# Mutating a minibinder against a Lachnospiraceae DUF7768 protein

The target was a DUF7768 domain-containing protein from Lachnospiraceae.

Target sequence: MKIIYICSPYHAGSEKILKRNIEYAKELTREILLRGDAAITVHLYMTQCLSEENEKERNIGLTAGMDILRRCDGIIVGEKFGISEGMSKEIRCAKDGNMTIEYRD

Starting minibinder, 89 residues: KKKKKKKKFKKGKKKSKAEIREKIKSNGGTIFADVKFMAEENGMSAQDYLEALRNGGIDPEFLDYLRDELADYFESEDDAFEFLYSEFQ

A model of the two together, with the target as the first chain:
């Protein structure tokens, strides 16, 4: 069993887009779980505990998420809606650490 | 809603359209999918949606979001919208 970090968009300019992003994150999480791996989908739970509108709290979440990523066995990158700034940083981090990287659309 | 500090378009900044497209694609690449999604949610073409958005008739929160996301890439809001129109041709 591997631990896989879920990389997909979250931050959105409307509630409808946020819902779209959440549903996509759930799809990716489901795929990893059904194949017998553990999924770490930080932007689904950290946003329940931290305010996206508070810049300090958003930075805390991003920093903690990056540290979690470094401890995972791999990353799955959901590209269906493009690559956000946060995702680009996560992809860079994974490449620098020679992690296994998977892409989905 | 609490007001966030908004970015402003800075006059005198010039970048090629190819540079801008690449930077948006690598750091803010969800913008294109976001516009497409919002147009579909309103039953409009992307072109018609962008026109309605620009005129301030719909989705003011999303308009503010796009302004903030595009402010670093363009000299004016007009230039930003002309770019968006061209990407959906």
């Amino acid at each position: 069993m591997k631990i896989i970090y879920i990389c997909s968009p979250y931050h959105a300019g409307s509630e409808k887009i946020l819902k779209r992003n959440i549903e996509y994150a759930k799809e990716l999480t489901r795929e990893i779980l059904l194949r017998g791996d553990a999924a770490i989908t930080v932007h689904l739970y950290m946003t329940q505990c931290l305010s996206e509108e508070n810049e300090k709290e958003r930075n805390i979440g991003l920093t903690a998420g990056m540290d979690i990523l470094r401890r995972c066995d791999g990353i799955i990158v959901g590209e269906k809606f493009g690559i956000s700034e946060g995702m680009s940083k996560e992809i860079r981090c994974a490449k620098d650490g020679n992690m296994t990287i998977e892409y989905r659309d | 809603k609490k007001k966030k500090k908004k970015k402003k378009f800075k006059k005198g900044k010039k970048k090629s359209k190819a540079e801008i497209r690449e930077k948006i694609k690598s750091n803010g690449g969800t913008i294109f999918a976001d516009v497409k999604f919002m147009a579909e949610e309103n039953g409009m073409s992307a072109q018609d949606y962008l026109e309605a958005l620009r005129n301030g008739g719909i989705d003011p929160e999303f308009l503010d979001y796009l302004r903030d996301e595009l402010a670093d890439y363009f000299e004016s809001e007009d230039d930003a919208f002309e770019f968006l129109y061209s990407e959906f041709q």

The site spanned two stretches of the target. One ran from P9 to R20 and included the helical K16, I17 and R20; the other ran from the F81–S84 loop to the helical E85 and S88. Binder helix 1 met both stretches, while helix 3 met the first. All structures, and all gains, losses and ties, were computed rather than measured.

## Round 1: D34F and Y65F

In the starting design, D34 in helix 1 lay against target I17 and formed a salt bridge with R20. Binder Y65, in helix 3, rested on target A12 and G13. Compared with the start, the variant's predicted binding was far worse. It had no reliable pose. Losing the charge pair was a plausible cause, although the two mutations were not separated.

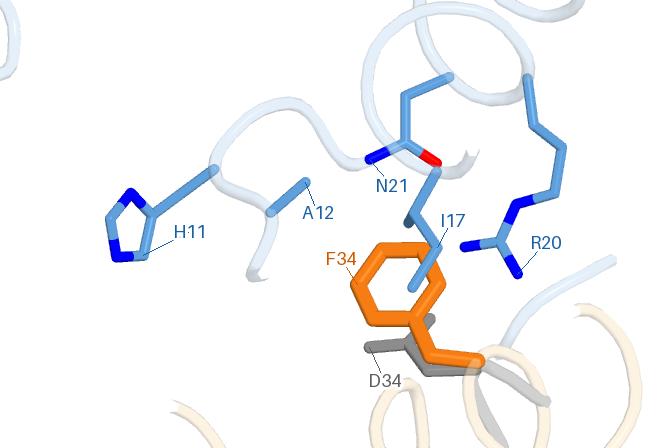
D34F overlaid on the earlier pose near target H11, A12, I17, R20 and N21, with the old side chain gray, the new one orange and the target blue. Only one of the repeated predictions is pictured each time, with dashes for its possible hydrogen bonds; the discussion ignores those that don't recur across predictions.

## Round 2: A33L and E41K

In helix 1, A33 touched target F81 and hydrogen-bonded through its backbone to R20, while binder E41 lay against target K16. The variant was predicted to associate far less readily than the start. No convincing complex emerged. Leucine may have crowded target F81, or the new lysine may have repelled target K16.

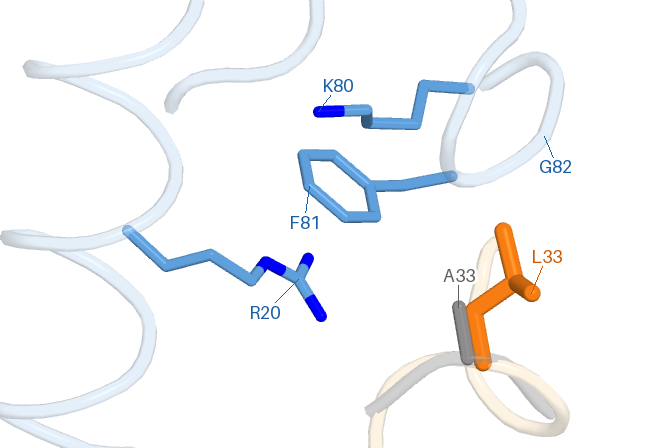
A33L overlaid on the earlier pose near target R20, K80, F81 and G82.

## Round 3: G28V and F62Y

G28 in helix 1 only grazed target I83, and F62 in helix 3 sat against target G13 and I17. The computed binding call was a gain, and this variant became the working design. V28 still only grazed I83, Y62 kept the old ring's partners, and binder T30 picked up target G82. Valine may have stiffened the backbone, but the contacts did not show which mutation helped.

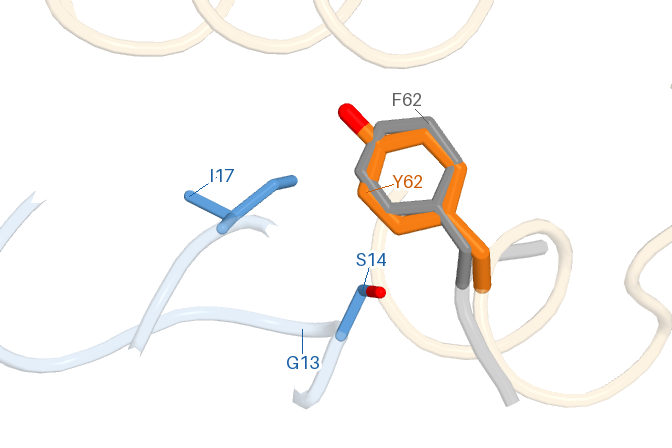
F62Y beside target G13, S14 and I17.

## Round 4: G29R and Y65P

G29 in helix 1 shared a backbone hydrogen bond with target I83, and binder Y65 now covered target H11, A12 and G13. The predicted consequence for complex formation was a large loss. The binder shifted, leaving R29 skimming target F81 and G82, and P65 on G13 alone. Binder S26 and N27 lost their hydrogen bonds to target S88 and E85, and T30 left target P9. Arginine probably needed more room than glycine's position offered, and proline may have distorted helix 3.

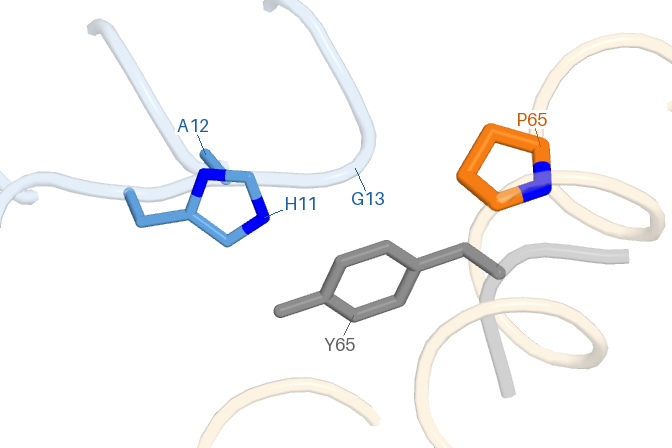
Y65P beside target H11, A12 and G13.

## Round 5: V28H and Y65F

V28 brushed target I83, while Y65 lay across target H11, A12 and G13. The variant showed better predicted binding and became the working design, retaining Y62. H28 lightly touched target I83 and E85, and F65 kept tyrosine's partners. The hydroxyl therefore seemed dispensable, pointing to D34F as the trouble in round 1. The nearly unchanged contacts left the gain unexplained.

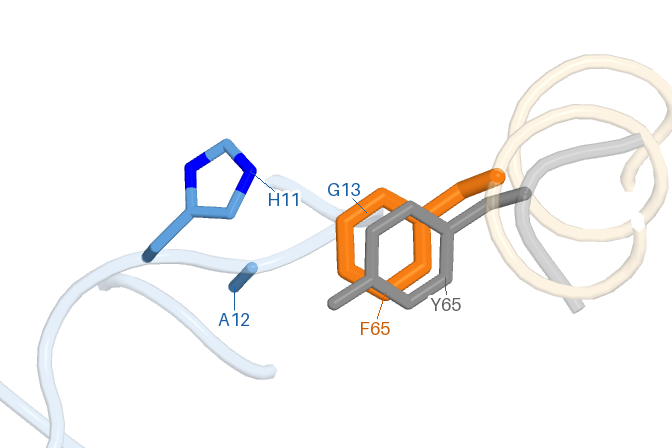
Y65F beside target H11, A12 and G13.

## Round 6: S26V and E41Q

S26 in helix 1 now made only glancing contact with target I83, S84 and S88, and E41 leaned on target K16. The computed verdict was neutral, so neither mutation was kept. The V26 backbone hydrogen-bonded to target S88, and Q41 stayed against K16. That contact apparently did not require a negative charge.

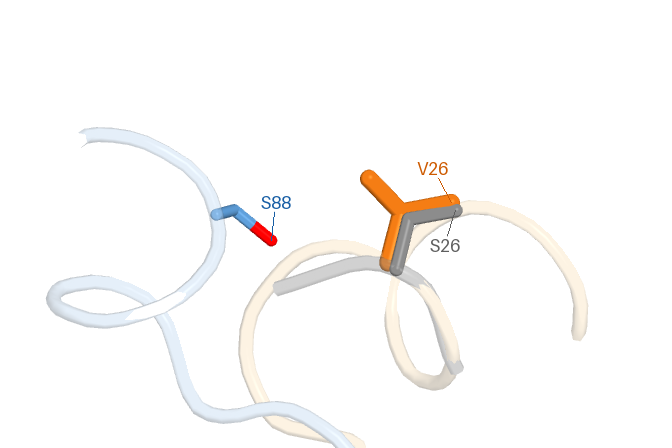
S26V beside target S88.

## Round 7: D34S and E41Q

D34 paired with target R20 and touched I17, while E41 met target K16. Against the working design, predicted binding was judged far worse. The binder could not be placed with confidence. Since E41Q had been tolerated in round 6, suspicion fell on serine, which is short and has no charge to offer the target arginine.

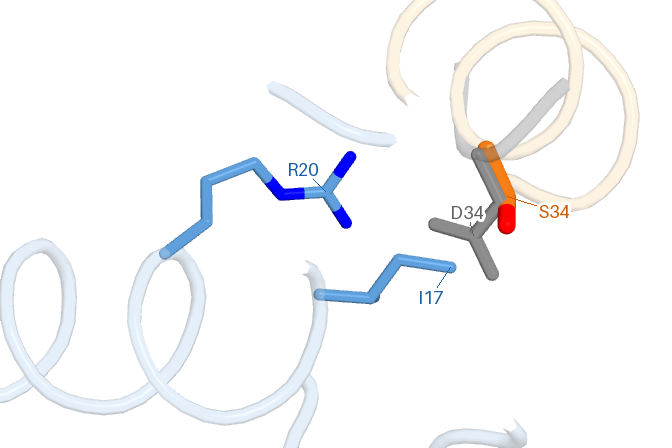
D34S overlaid on the earlier pose near target I17 and R20.

## Round 8: S26Y and T30N

S26 skimmed target I83, S84 and S88, and T30 in helix 1 nestled against target P9, G82 and S84. This variant was expected to associate less readily than the working design. Y26 made a backbone hydrogen bond to target S88. N30 kept target S84 and gained a backbone bond to I83, but lost P9 and G82. The more polar asparagine may have filled threonine's niche poorly, though the bulky tyrosine could also have contributed.

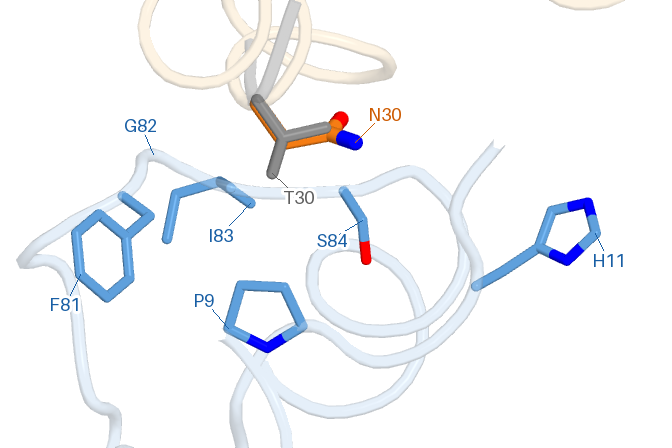
T30N among target P9, H11 and F81–S84.

## Round 9: T30V and F65Y

T30 contacted target P9, G82 and S84, and F65 covered target H11, A12 and G13. The predicted binding call was essentially no change, and the working design stood. V30 sat against target P9, I83 and S84, with a backbone bond to I83, while Y65 lost target H11. Valine shares threonine's branched shape, suggesting that shape mattered more than the hydroxyl at position 30, although the two mutations could have offset each other.

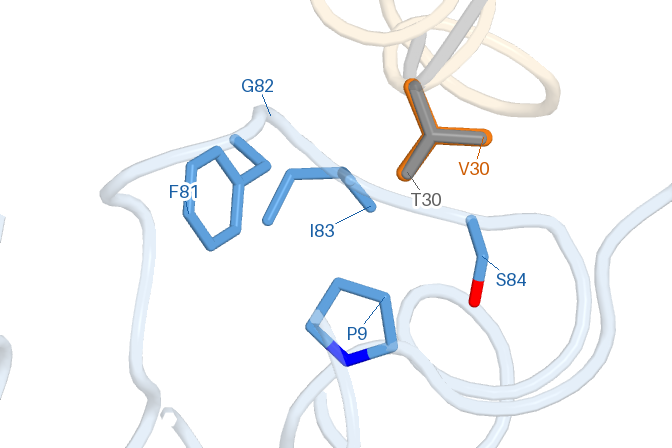
T30V among target P9 and F81–S84.

## Round 10: F37V and F65Y

F37 in helix 1 spread over target K16, I17 and R20, and F65 over target H11, A12 and G13. The modelled effect on complex formation was a loss. V37 no longer reached target R20, whereas Y65 kept its predecessor's partners. Binder Y62 left target I17, and binder N27 gained a hydrogen bond to S88. Valine was probably too short to cover the nonpolar parts of the target helix, though restoring tyrosine at 65 may also have cost something.

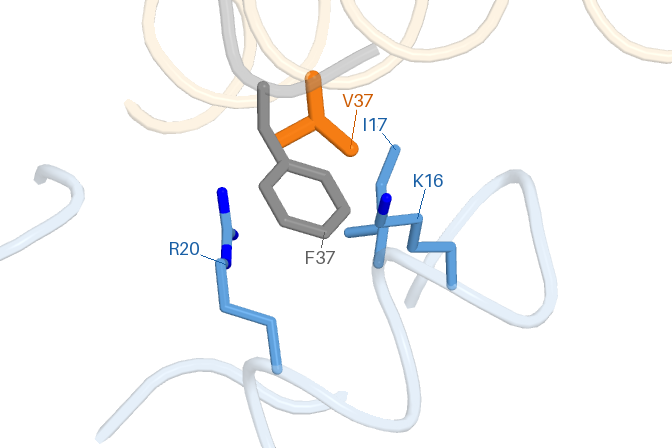
F37V beside target K16, I17 and R20.

## Round 11: A33R and F65M

A33 touched target F81 and bonded through its backbone to R20, while F65 lay on target H11, A12 and G13. The variant showed roughly unchanged predicted binding and was not adopted. R33 kept target F81 and traded the R20 bond for one to the backbone of target K80. M65 preserved the ring's contacts, and binder Y62 exchanged packing on target G13 for a backbone bond. Both new side chains are flexible, which may have let them adapt to the surface.

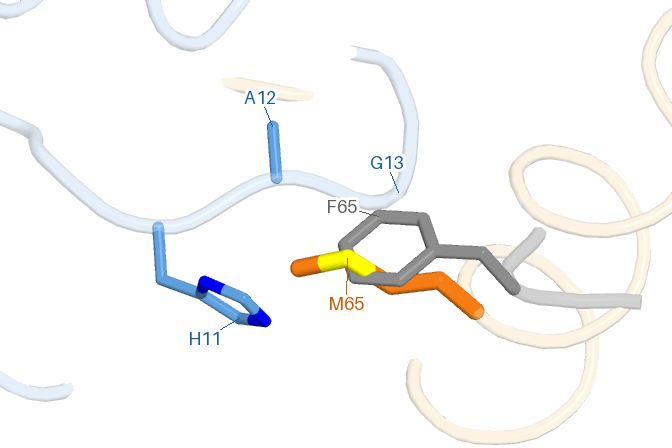
F65M beside target H11, A12 and G13.

## Round 12: D34L and F37W

D34 held the salt bridge to target R20 and touched I17; a helical turn away, F37 covered target K16, I17 and R20. The computed verdict was strongly detrimental. No trustworthy pose was found. Leucine resembles aspartate in size but lacks its charge, again implicating the salt bridge. Tryptophan's bulk may have added to the damage.

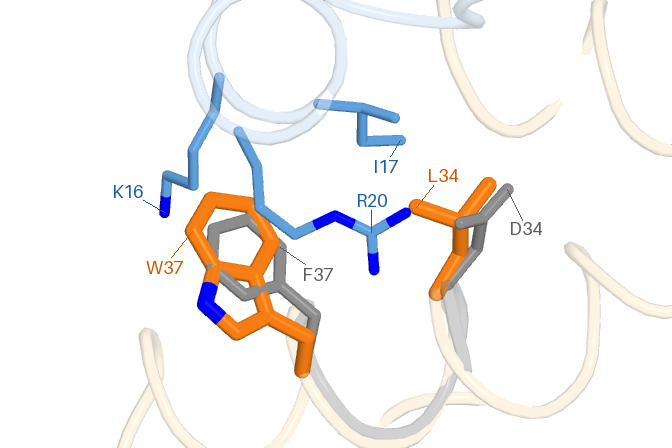
F37W and D34L with target K16, I17 and R20.

## Round 13: T30R and F65L

T30 fitted against target P9, G82 and S84, and F65 against target H11, A12 and G13. Set beside the working design, the variant was predicted to bind far worse. R30 retained target S84 and bonded to the I83 backbone but, like asparagine, lost P9 and G82. L65 reached only target A12, and binder Y62 came off G13. Thinner packing under both helices probably accounted for the drop.

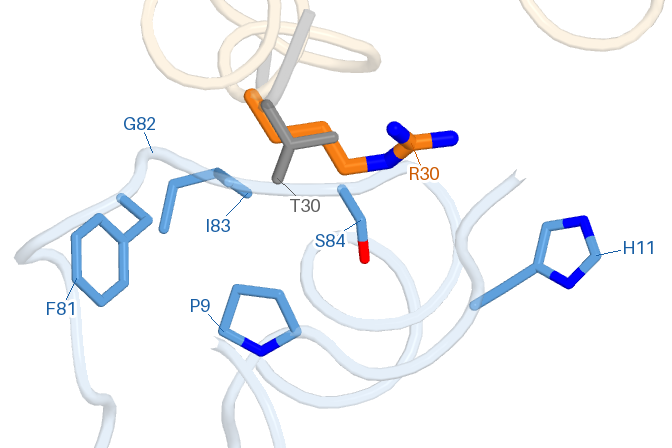
T30R among target P9, H11 and F81–S84.

## Round 14: N27S and A33E

N27 in helix 1 shared a backbone hydrogen bond with target E85, and A33 engaged target R20 and F81. The variant was modelled as associating far less readily than the working design. The pose moved, and neither new residue held a consistent contact. Because arginine had been tolerated at 33, size alone seemed an unlikely cause. Glutamate's charge next to binder D34, or serine's effect on the local backbone, may have been responsible.

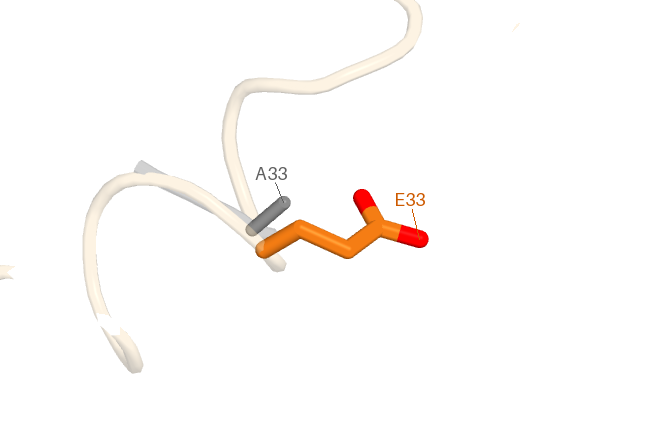
A33E with the old binder overlaid on the new pose and no target residue near enough to draw.

## Round 15: K25W and G29K

K25 in helix 1 just reached target I83, to which G29 was bonded backbone to backbone. The computed binding call was a large loss. W25 found no stable partner, and K29 lost the hydrogen bond and merely brushed I83. As in round 4, a long side chain at 29 probably held the backbones apart, although neither round changed that position alone.

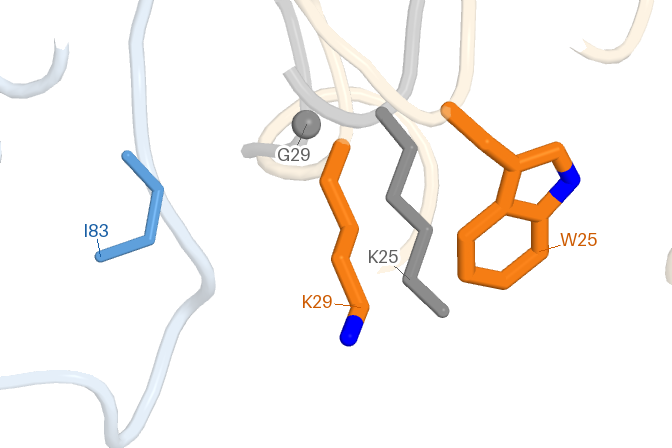
G29K and K25W with target I83.

## Round 16: S26A and D34S

S26 lightly touched target I83, S84 and S88, while D34 contacted target I17 and paired with R20. Complex formation was predicted to suffer greatly. The binder's placement was again uncertain. Two variants containing D34S had now behaved alike with different accompanying mutations, strengthening the case for the salt bridge.

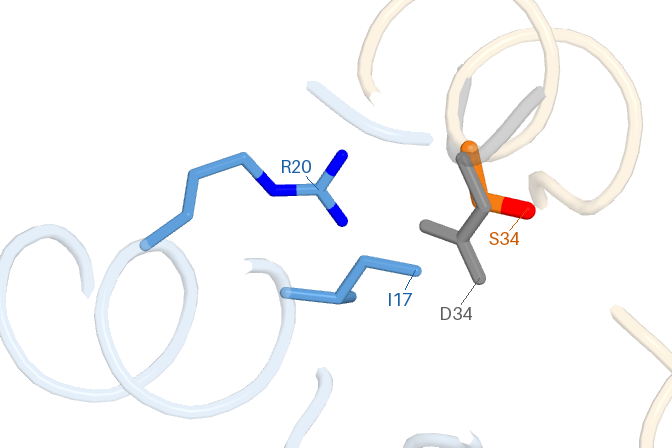
D34S overlaid on the earlier pose beside target I17 and R20.

## Round 17: F37M and M38L

F37 rested on target K16, I17 and R20, and its neighbor M38 on target S14 and I17. The variant showed about the same predicted binding and was set aside. M37 kept the ring's partners, while L38 met target K16 and I17. Binder A33 lost its bond to target R20, but binder N27 and Y62 gained bonds to target S88 and G13, and T30 reached target I83. Methionine apparently supplied the reach that valine had lacked.

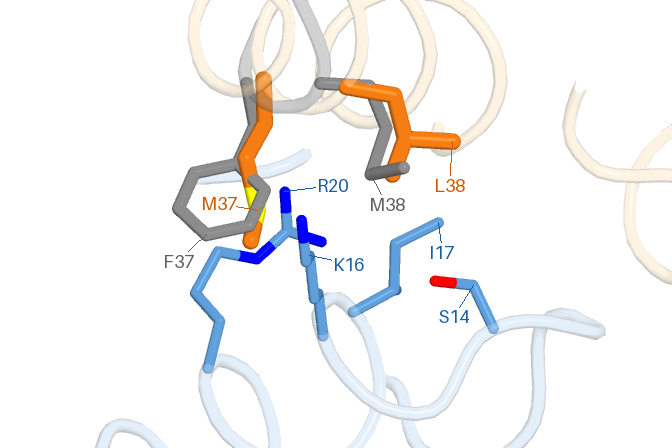
F37M and M38L beside target S14, K16, I17 and R20.

## Round 18: E61I and F65Q

In helix 3, E61 grazed target G13, and F65 covered target H11, A12 and G13. The computed verdict was a tie, leaving the working design in place. I61 settled against target G13. Q65 lost target H11 but kept A12 and G13, hydrogen-bonding to the latter's backbone. Binder Y62 swapped its G13 packing for a backbone bond, and N27 bonded to target S88. The new contacts may have compensated for the missing ring.

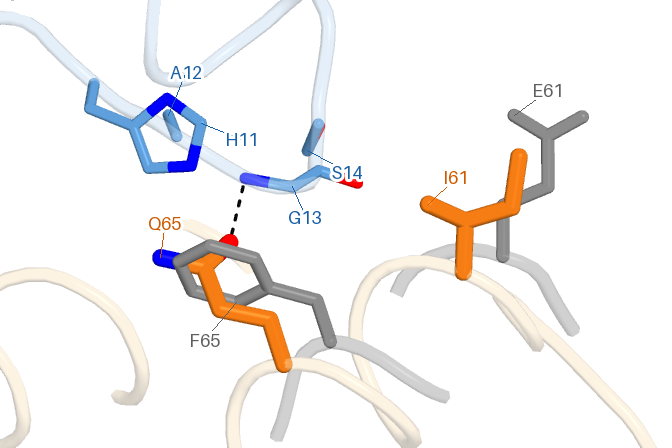
F65Q and E61I beside target H11, A12, G13 and S14.

## The final design and what the target wants

The best design came from round 5. It carried G28H, F62Y and Y65F relative to the start, was predicted to bind better, and had a confidently modelled interface.

Final sequence: KKKKKKKKFKKGKKKSKAEIREKIKSNHGTIFADVKFMAEENGMSAQDYLEALRNGGIDPEYLDFLRDELADYFESEDDAFEFLYSEFQ

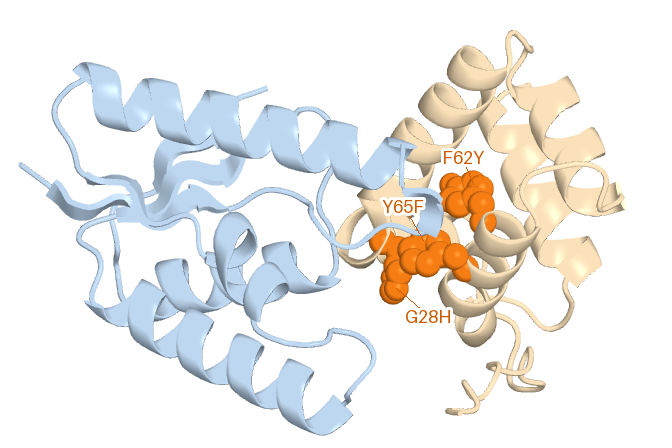
The final complex, with the target pale blue, the binder pale orange and side chains differing from the start as orange spheres.

The predictions favored keeping aspartate at binder position 34, opposite target R20: every variant that replaced it lost a reliable pose. They also favored a close approach to target I83 and E85 through the backbones of binder G29 and N27, with compact, branched threonine or valine at 30 against target P9. Position 37 suited a hydrophobic side chain long enough to reach target R20, such as phenylalanine or methionine. Alanine or arginine was accepted at 33, methionine or leucine at 38, and glutamate or glutamine at 41.

On helix 3, the predictions favored Y62 against target G13 and I17, and F65 across target H11–G13, with methionine or glutamine also tolerated at 65. Mutations always came in pairs, so these preferences remained inferences. With that caution, the predictions argued against removing the charge at 34, long side chains at 29, asparagine or arginine at 30, leucine or glutamate at 33, valine at 37, and proline or leucine at 65.